# Designing a nanobody against RfbM

The target is archaeal mannose-1-phosphate guanylyltransferase RfbM.

Target sequence: MSLVRRDSEVGREQAAGARKTYIQWLIDRRDGAPNFELRKFTLEPGGEIPAHLHPDIEHEQYVLRGEYTITLDGKPYKVGPGTAIFIPANTVHSYRNDGDEPAEFLCIIPRREKYGVVWVEEERGSR

Starting nanobody, numbered sequentially: QVQLVESGGGLVQPGGSLRLSCAASGFTIGDASMTWVRQAPGKGPEWIATIWDSGRTNYADSTKGRFTISRDNAKNTLYLQMTSLKPEDTALYYCARVAISPDPGSGKEYRGPGTQVTVSS

Computed backbone of the complex, before any changes:
């Protein structure tokens, strides 16, 4: 069945493996979506998703608010509202909000029975 | 406790071959999907290959046709056979278990410390 809802009606959760980063599953399998899941991410100031890849999942993303850095296969891009981002499967990617304001982006993924993640962040040395 | 330990790296001339091993303990490798990743000095991590729990394999374009991922379930060991090695293949190579969402605890504990491969530097 079709549906229309405000993102304010969708609870936000801590994004797995991330810092100060939250996800809202705006439309997903629980709504009967057969092919794609639409998520909204919020990167609070200092928010971070460490470097990782997905062997079987591409992402299509669109920046709604704020600015942040996305790193794709080691190359950083500072992105802001109106930016579209394509991340093929197996692309190492990470996100960091070094600013003072929240950043928000939409993320579409294909629906899979299981989602694979490989975390690849390298230690920078002793602290 | 999950542990992965790589071996088989070393110094090799261009055009040479090496087989990397990744010994797994604390889980059955044949029930997991496994990945090889490499990291060259001054560069970010680069995905090399995945073998899925089904046995299906995928390869990065940069090494496709030269590298083969495989496993030996009786030895609980993952392999990366590398041939036609080039200087740009110089890197730390490590194996990792693919974490399955919504599986908690994904992270560094699911990868090994790596083995160094150096091609005629």
């Amino acid at each position: 069945m079709s549906l229309v809802r405000r993102d304010s009606e969708v609870g936000r959760e801590q994004a797995a493996g991330a810092r100060k980063t939250y996800i809202q599953w705006l439309i997903d399998r629980r709504d009967g979506a057969p092919n794609f899941e639409l998520r909204k991410f919020t990167l609070e100031p200092g928010g971070e998703i460490p470097a990782h890849l997905h062997p079987d999942i591409e992402h299509e993303q669109y920046v709604l608010r704020g600015e942040y850095t996305i790193t794709l296969d080691g190359k950083p891009y500072k992105v802001g509202p109106g930016t579209a981002i394509f991340i093929p499967a197996n692309t190492v990617h990470s996100y960091r909000n070094d600013g003072d304001e929240p950043a928000e982006f939409l993320c579409i993924i294909p629906r899979r029975e299981k989602y694979g993640v490989v975390w690849v962040e390298e230690e920078r040395g002793s602290r | 406790q999950v542990q992965l330990v790589e071996s088989g790296g070393g110094l090799v001339q261009p055009g040479g071959s090496l087989r990397l091993s990744c010994a797994a303990s604390g889980f059955t490798i044949g029930d997991a999907s496994m990945t090889w990743v490499r990291q060259a000095p001054g560069k970010g991590p680069e995905w090399i290959a995945t073998i899925w729990d089904s046995g299906r394999t995928n390869y990065a374009d940069s090494t496709k046709g030269r590298f083969t991922i495989s496993r030996d379930n009786a030895k609980n060991t993952l392999y990366l056979q590398m041939t036609s090695l080039k200087p740009e293949d110089t890197a730390l190579y490590y194996c990792a278990r693919v974490a399955i969402s919504p599986d908690p605890g994904s992270g560094k504990e699911y990868r090994g410390p790596g083995t160094q491969v150096t091609v005629s530097s």

None of these binders has been made or assayed; all structures and binding effects are predictions.

## The CDR3 loop

Problem: What happens when binder Gly105, in CDR3, changes to Leu?

Solution: Predicted binding is greatly improved. The starting nanobody has no reliable placement, whereas Leu105 settles among target Ala16, Phe41, Ile49, His52 and Trp119. Filling this largely hydrophobic pocket probably anchors the loop. This design becomes the baseline.

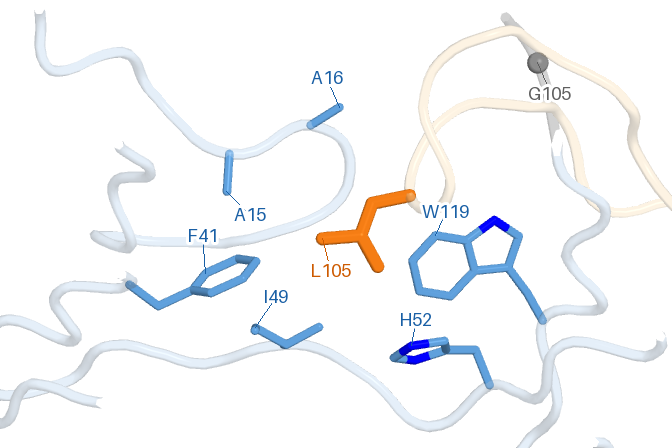
Gly105 to Leu, with the old binder overlaid on the new pose: old residue gray, new orange, and target residues including Phe41 and Trp119 blue. Each close-up shows one of several predicted models, with close polar atoms joined by dashes; the text goes by what most predictions agree on, which may be fewer bonds.

Problem: How does Leu105 to Glu compare?

Solution: Predicted binding is reduced, so Leu stays. Glu forms a salt bridge with target Arg39 but keeps only Phe41 of the former neighbours. The charge pair apparently cannot repay the lost hydrophobic contact.

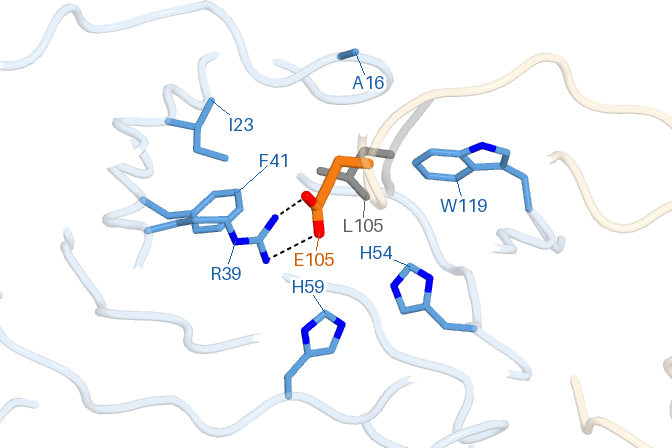
Leu105 to Glu beside target Arg39 and Phe41.

Problem: What about combining Ser101 to Gly, Pro104 to Leu and Glu109 to Thr?

Solution: The set is predicted to be very damaging and is dropped. Position 101 loses its backbone hydrogen bond with target Tyr115, and 104 moves from Tyr115 to Val117. Thr109 gains contacts, but the pose shifts and Leu105 leaves much of its pocket. Adding glycine while removing proline may loosen the loop.

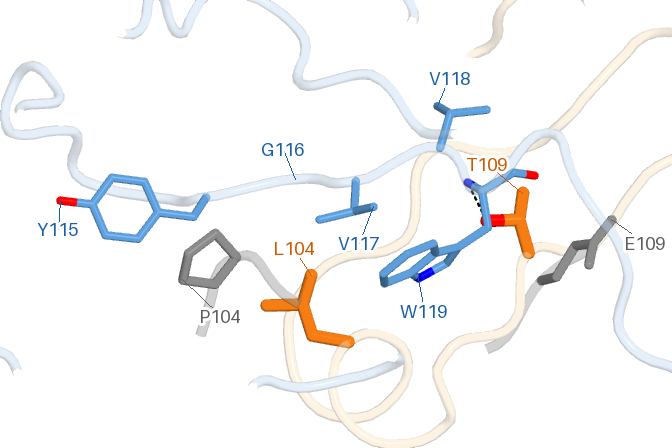
Pro104 to Leu and Glu109 to Thr along target Tyr115 through Trp119, with the old binder overlaid.

Problem: And Pro104 to Val with Glu109 to Tyr?

Solution: A much weaker binder is expected, and the baseline stands. Tyr109 meets target Trp119 as Glu did, while Val104 gives up target Tyr115 and only grazes Ala16 and Trp119. Losing proline is a plausible cause, though it is not isolated.

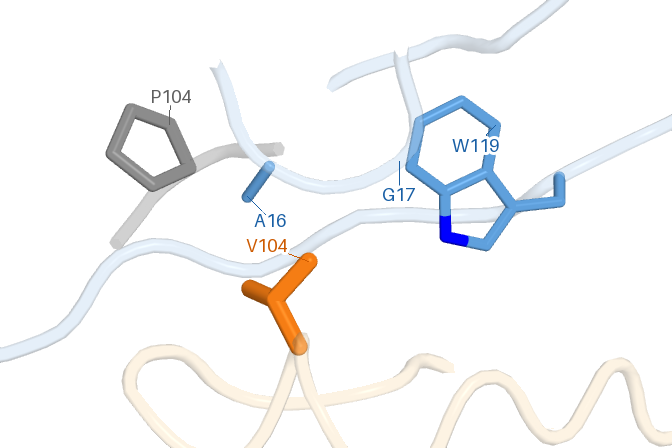
Pro104 to Val near target Ala16 and Trp119, with the old binder overlaid.

## CDR2 alongside CDR3

Problem: What follows from Thr50 to Gln and Trp52 to Pro in CDR2, plus Pro104 to Lys?

Solution: Predicted binding is sharply reduced, no dependable pose remains, and nothing is kept. In the baseline, Thr50 skims target Pro55 and Asn90, Trp52 rests on Pro55 and Asp56, and binder Pro104 lies against target Tyr115. Disturbing both loops may remove too much support.

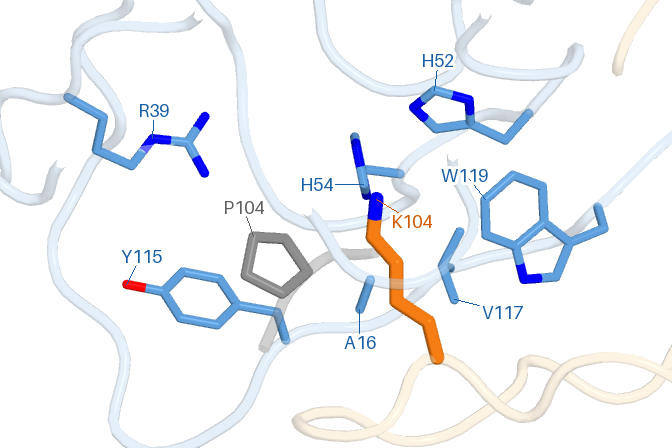
Pro104 to Lys, laid onto the earlier pose, near target His54 and Tyr115.

Problem: How does the complex respond to Pro102 to Asp with Pro104 to Met?

Solution: The pair is predicted to destabilize it strongly, so both prolines stay. Position 102 remains peripheral. Met104 keeps target Tyr115 and adds His54, Ile57 and Ile109, while binder Leu105 loses target Ala16. The extra contacts may not compensate for lost loop rigidity.

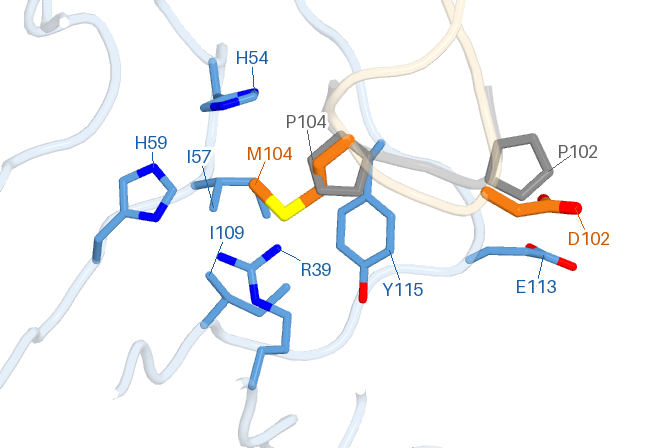
Pro102 to Asp and Pro104 to Met near target His54, Ile57 and Tyr115.

Problem: What does Thr50 to Gln do alone?

Solution: It is expected to give a weaker binder, so Thr stays. Where Thr only skims the surface, Gln presses against target Pro55 and hydrogen-bonds to Asn90. These contacts do not explain the decline.

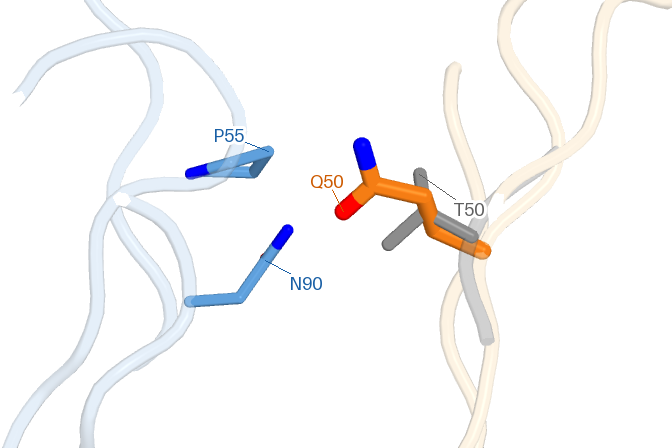
Thr50 to Gln beside target Pro55 and Asn90.

## CDR3 along the target strand

Problem: Where do Ile100 to Glu, Ser106 to Gly and Glu109 to Thr lead?

Solution: Predicted binding is improved, and all three enter the baseline. Position 100 still lies against target Lys114, and 106 still brushes Ala16 and Val117. Thr109 keeps target Trp119, adds Val118 and hydrogen-bonds to the Trp119 backbone. Threonine's methyl and hydroxyl seem suited to this mixed surface, although the credit belongs to the set.

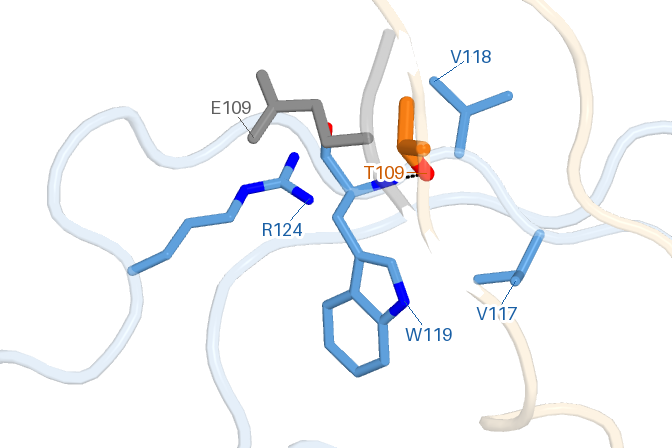
Glu109 to Thr beside target Val118 and Trp119.

Problem: What comes of Ala99 to Gly, Ser101 to Arg and Leu105 to Tyr?

Solution: They are predicted to be highly damaging and are discarded. Positions 99 and 101 keep their backbone bonds with target Val117 and Tyr115, and Tyr105 adds target His54. Binder Thr109 gains a bond to Val117, but binder Thr35 loses target Val118 and binder Trp47 its bond to target Asn90. Bulkier side chains may unsettle the wider fit.

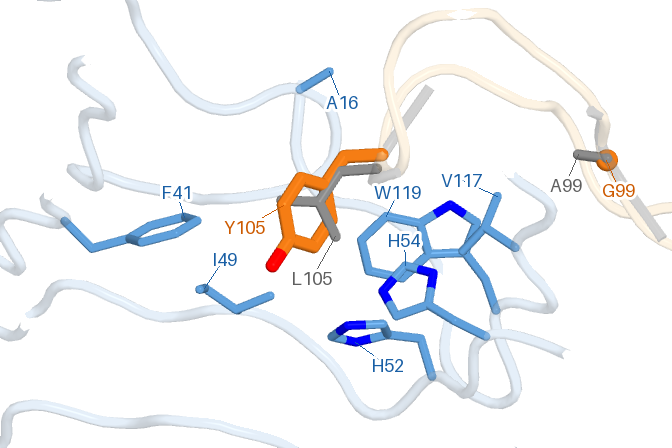
Leu105 to Tyr and Ala99 to Gly near target Phe41, His54 and Val117.

Problem: Does Glu100 to Leu make a difference?

Solution: Predicted binding is essentially unchanged, and the baseline keeps Glu. Either residue contacts target Lys114, suggesting that a negative charge is unnecessary here. The backbone of binder Gly107 loses a hydrogen bond to target Trp119 without evident cost.

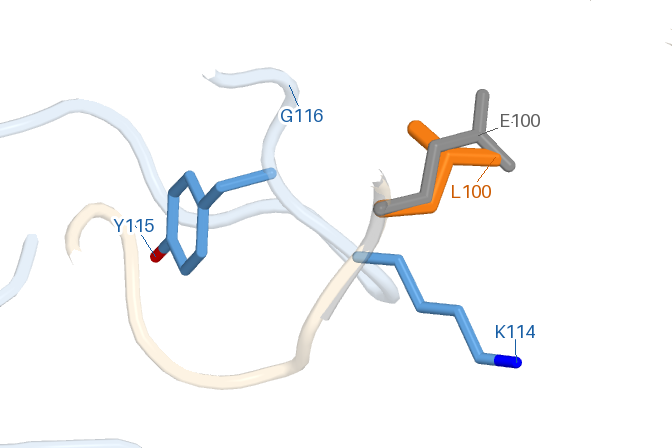
Glu100 to Leu beside target Lys114.

Problem: How do Leu105 to Phe and Thr109 to Asn fare?

Solution: This design is expected to bind much more weakly and is set aside. Phe keeps leucine's partners and adds target Ala15 and Ile49, while Asn reproduces threonine's contacts. The Gly107 bond disappears, but the previous design tolerates that. The contacts offer no clear explanation; the rigid ring may fit less comfortably.

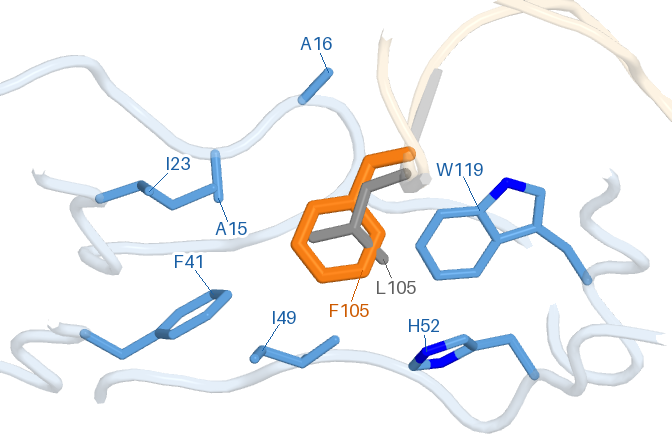
Leu105 to Phe among target Ala15, Phe41, Ile49 and Trp119.

Problem: What is the effect of Glu100 to Gln, Pro104 to Met and Thr109 to Glu?

Solution: Predicted binding is greatly reduced, so the baseline holds. Gln100 retains target Lys114. Met104 keeps target Tyr115 but trades Trp25 for His54, Ile57, His59 and Ile109. Binder Glu109 loses target Val118 and the Trp119 backbone bond. Either of those last two mutations could be responsible.

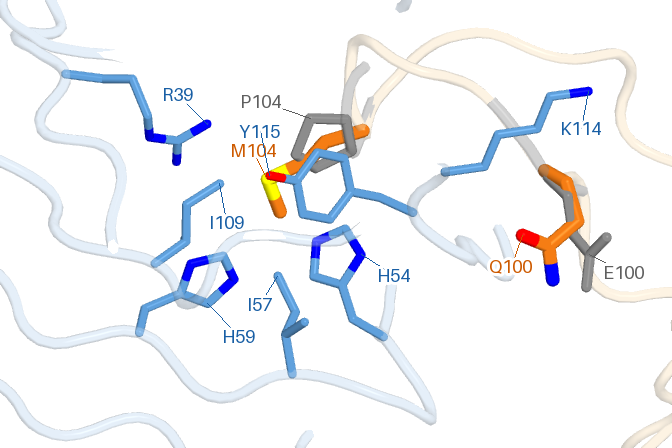
Pro104 to Met and Glu100 to Gln near target His54, Lys114 and Tyr115.

Problem: What about Glu100 to Ile with Pro102 to Arg?

Solution: The pair is predicted to be tolerated, with no clear gain, and is not adopted. Ile100 maintains contact with target Lys114. Arg102 brings a like charge near target Arg29, which proline only grazed; solvent may soften the repulsion at this edge.

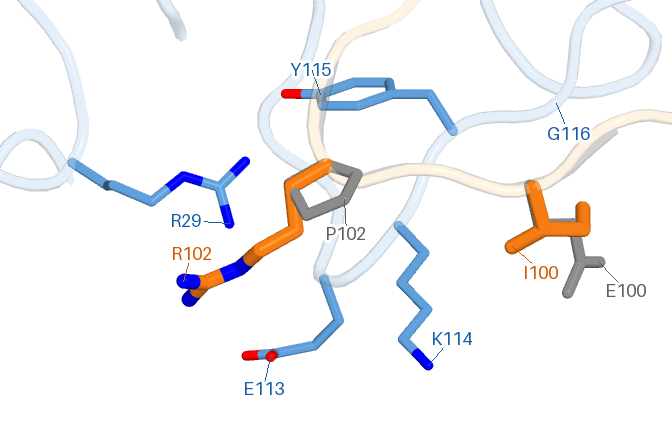
Glu100 to Ile and Pro102 to Arg near target Arg29 and Lys114.

## The Pro55 patch and Phe41 pocket of the target

Problem: And if Glu100 to Ile accompanies Trp52 to Phe?

Solution: Together they are predicted to stabilize the complex, giving a new baseline. Phe52 keeps target Pro55 and releases Asp56, while Ile100 stays against Lys114. Hydrogen bonds from binder Trp47 and Gly107 are lost, so the contacts do not explain the gain. Since position 100 seems permissive, the smaller ring is the likelier contributor.

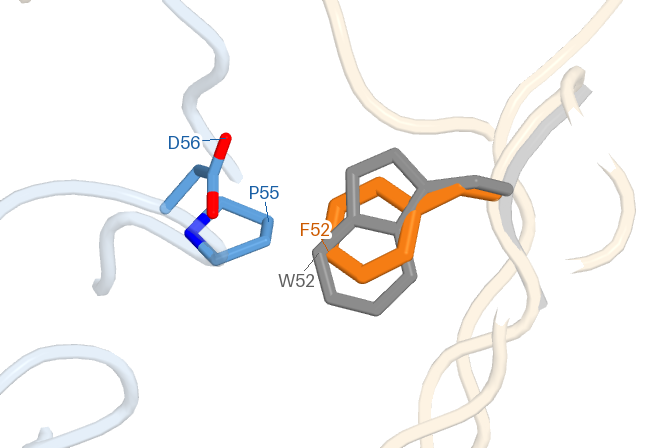
Trp52 to Phe beside target Pro55 and Asp56.

Problem: How does Ala99 to Trp with Leu105 to Tyr compare?

Solution: A far weaker binder is expected, and neither mutation is kept. Trp99 preserves the backbone bond with target Val117 and adds packing there, but Tyr105 loses target His52. The large rings may be hard to accommodate.

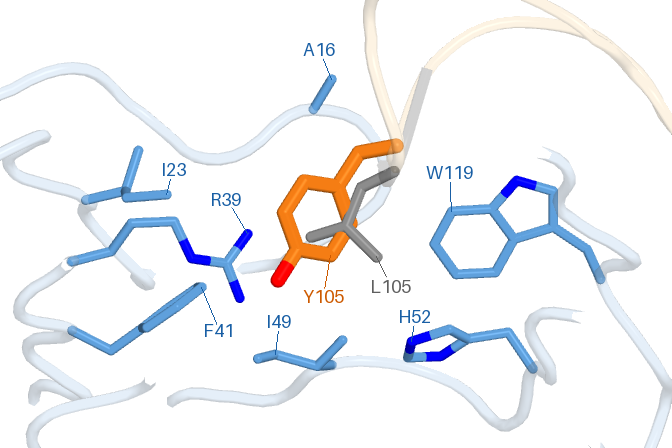
Leu105 to Tyr near target Phe41, His52 and Trp119.

Problem: What results from Pro104 to Glu, Leu105 to Phe and Thr109 to Ser?

Solution: The set is predicted to destabilize the complex severely and is rejected. Ser109 keeps threonine's contacts, but positions 104 and 105 lose all steady contact. The pose shifts, and binder Val37 leaves target Val120. Gains elsewhere, including a salt bridge from binder Asp53 to target Lys114, apparently cannot replace the hydrophobic anchor.

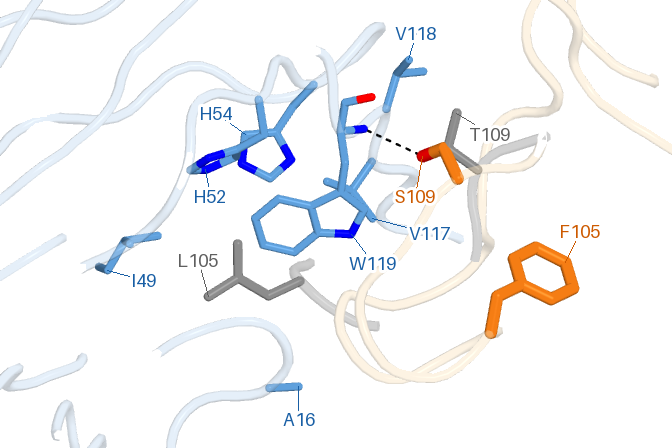
Thr109 to Ser and Leu105 to Phe near target His52, Val118 and Trp119, with the old binder overlaid.

## The whole interface

The best design carries Trp52 to Phe, Gly105 to Leu, Ser106 to Gly and Glu109 to Thr, with position 100 back at Ile. Its predicted binding is greatly improved over the start, and its modelled interface is confident.

Final sequence: QVQLVESGGGLVQPGGSLRLSCAASGFTIGDASMTWVRQAPGKGPEWIATIFDSGRTNYADSTKGRFTISRDNAKNTLYLQMTSLKPEDTALYYCARVAISPDPLGGKTYRGPGTQVTVSS

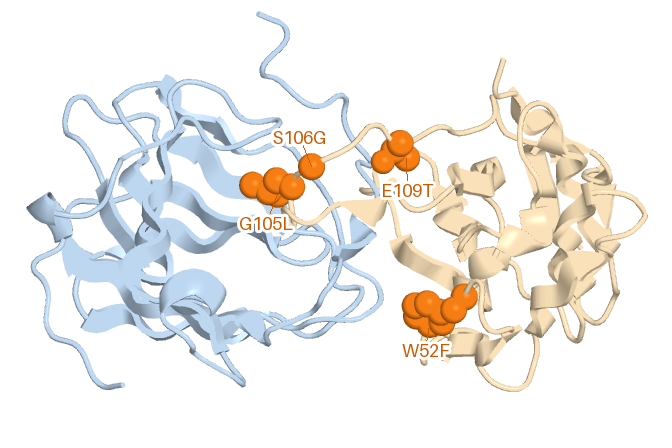
The final complex, with the target pale blue, the binder pale orange and side chains that differ from the start as orange spheres.

Above all, the predictions favor leucine at binder position 105, in the pocket of target Ala16, Phe41, His52 and Trp119. They also favor keeping rigid Pro104 against target Trp25 and Tyr115, and a small, hydrogen-bonding threonine at 109 beside target Val118 and Trp119. Binder Ala99 and Ser101 pair their backbones with target Val117 and Tyr115, while position 100 accepts hydrophobic or acidic side chains.

Around this core, the favored design sets binder Phe52 and Val98 against target Pro55, binder Thr35 against target Val118, binder Val37 and Pro45 against target Val120, and binder Trp47 against target Leu53 and Asn90.

The predictions disfavor Glu at 105 and Gln at 50. Every design that replaces Pro104 or puts an aromatic ring at 105 is also expected to bind much more weakly, though each carries other mutations too. Extra contacts alone are a poor guide to predicted binding here.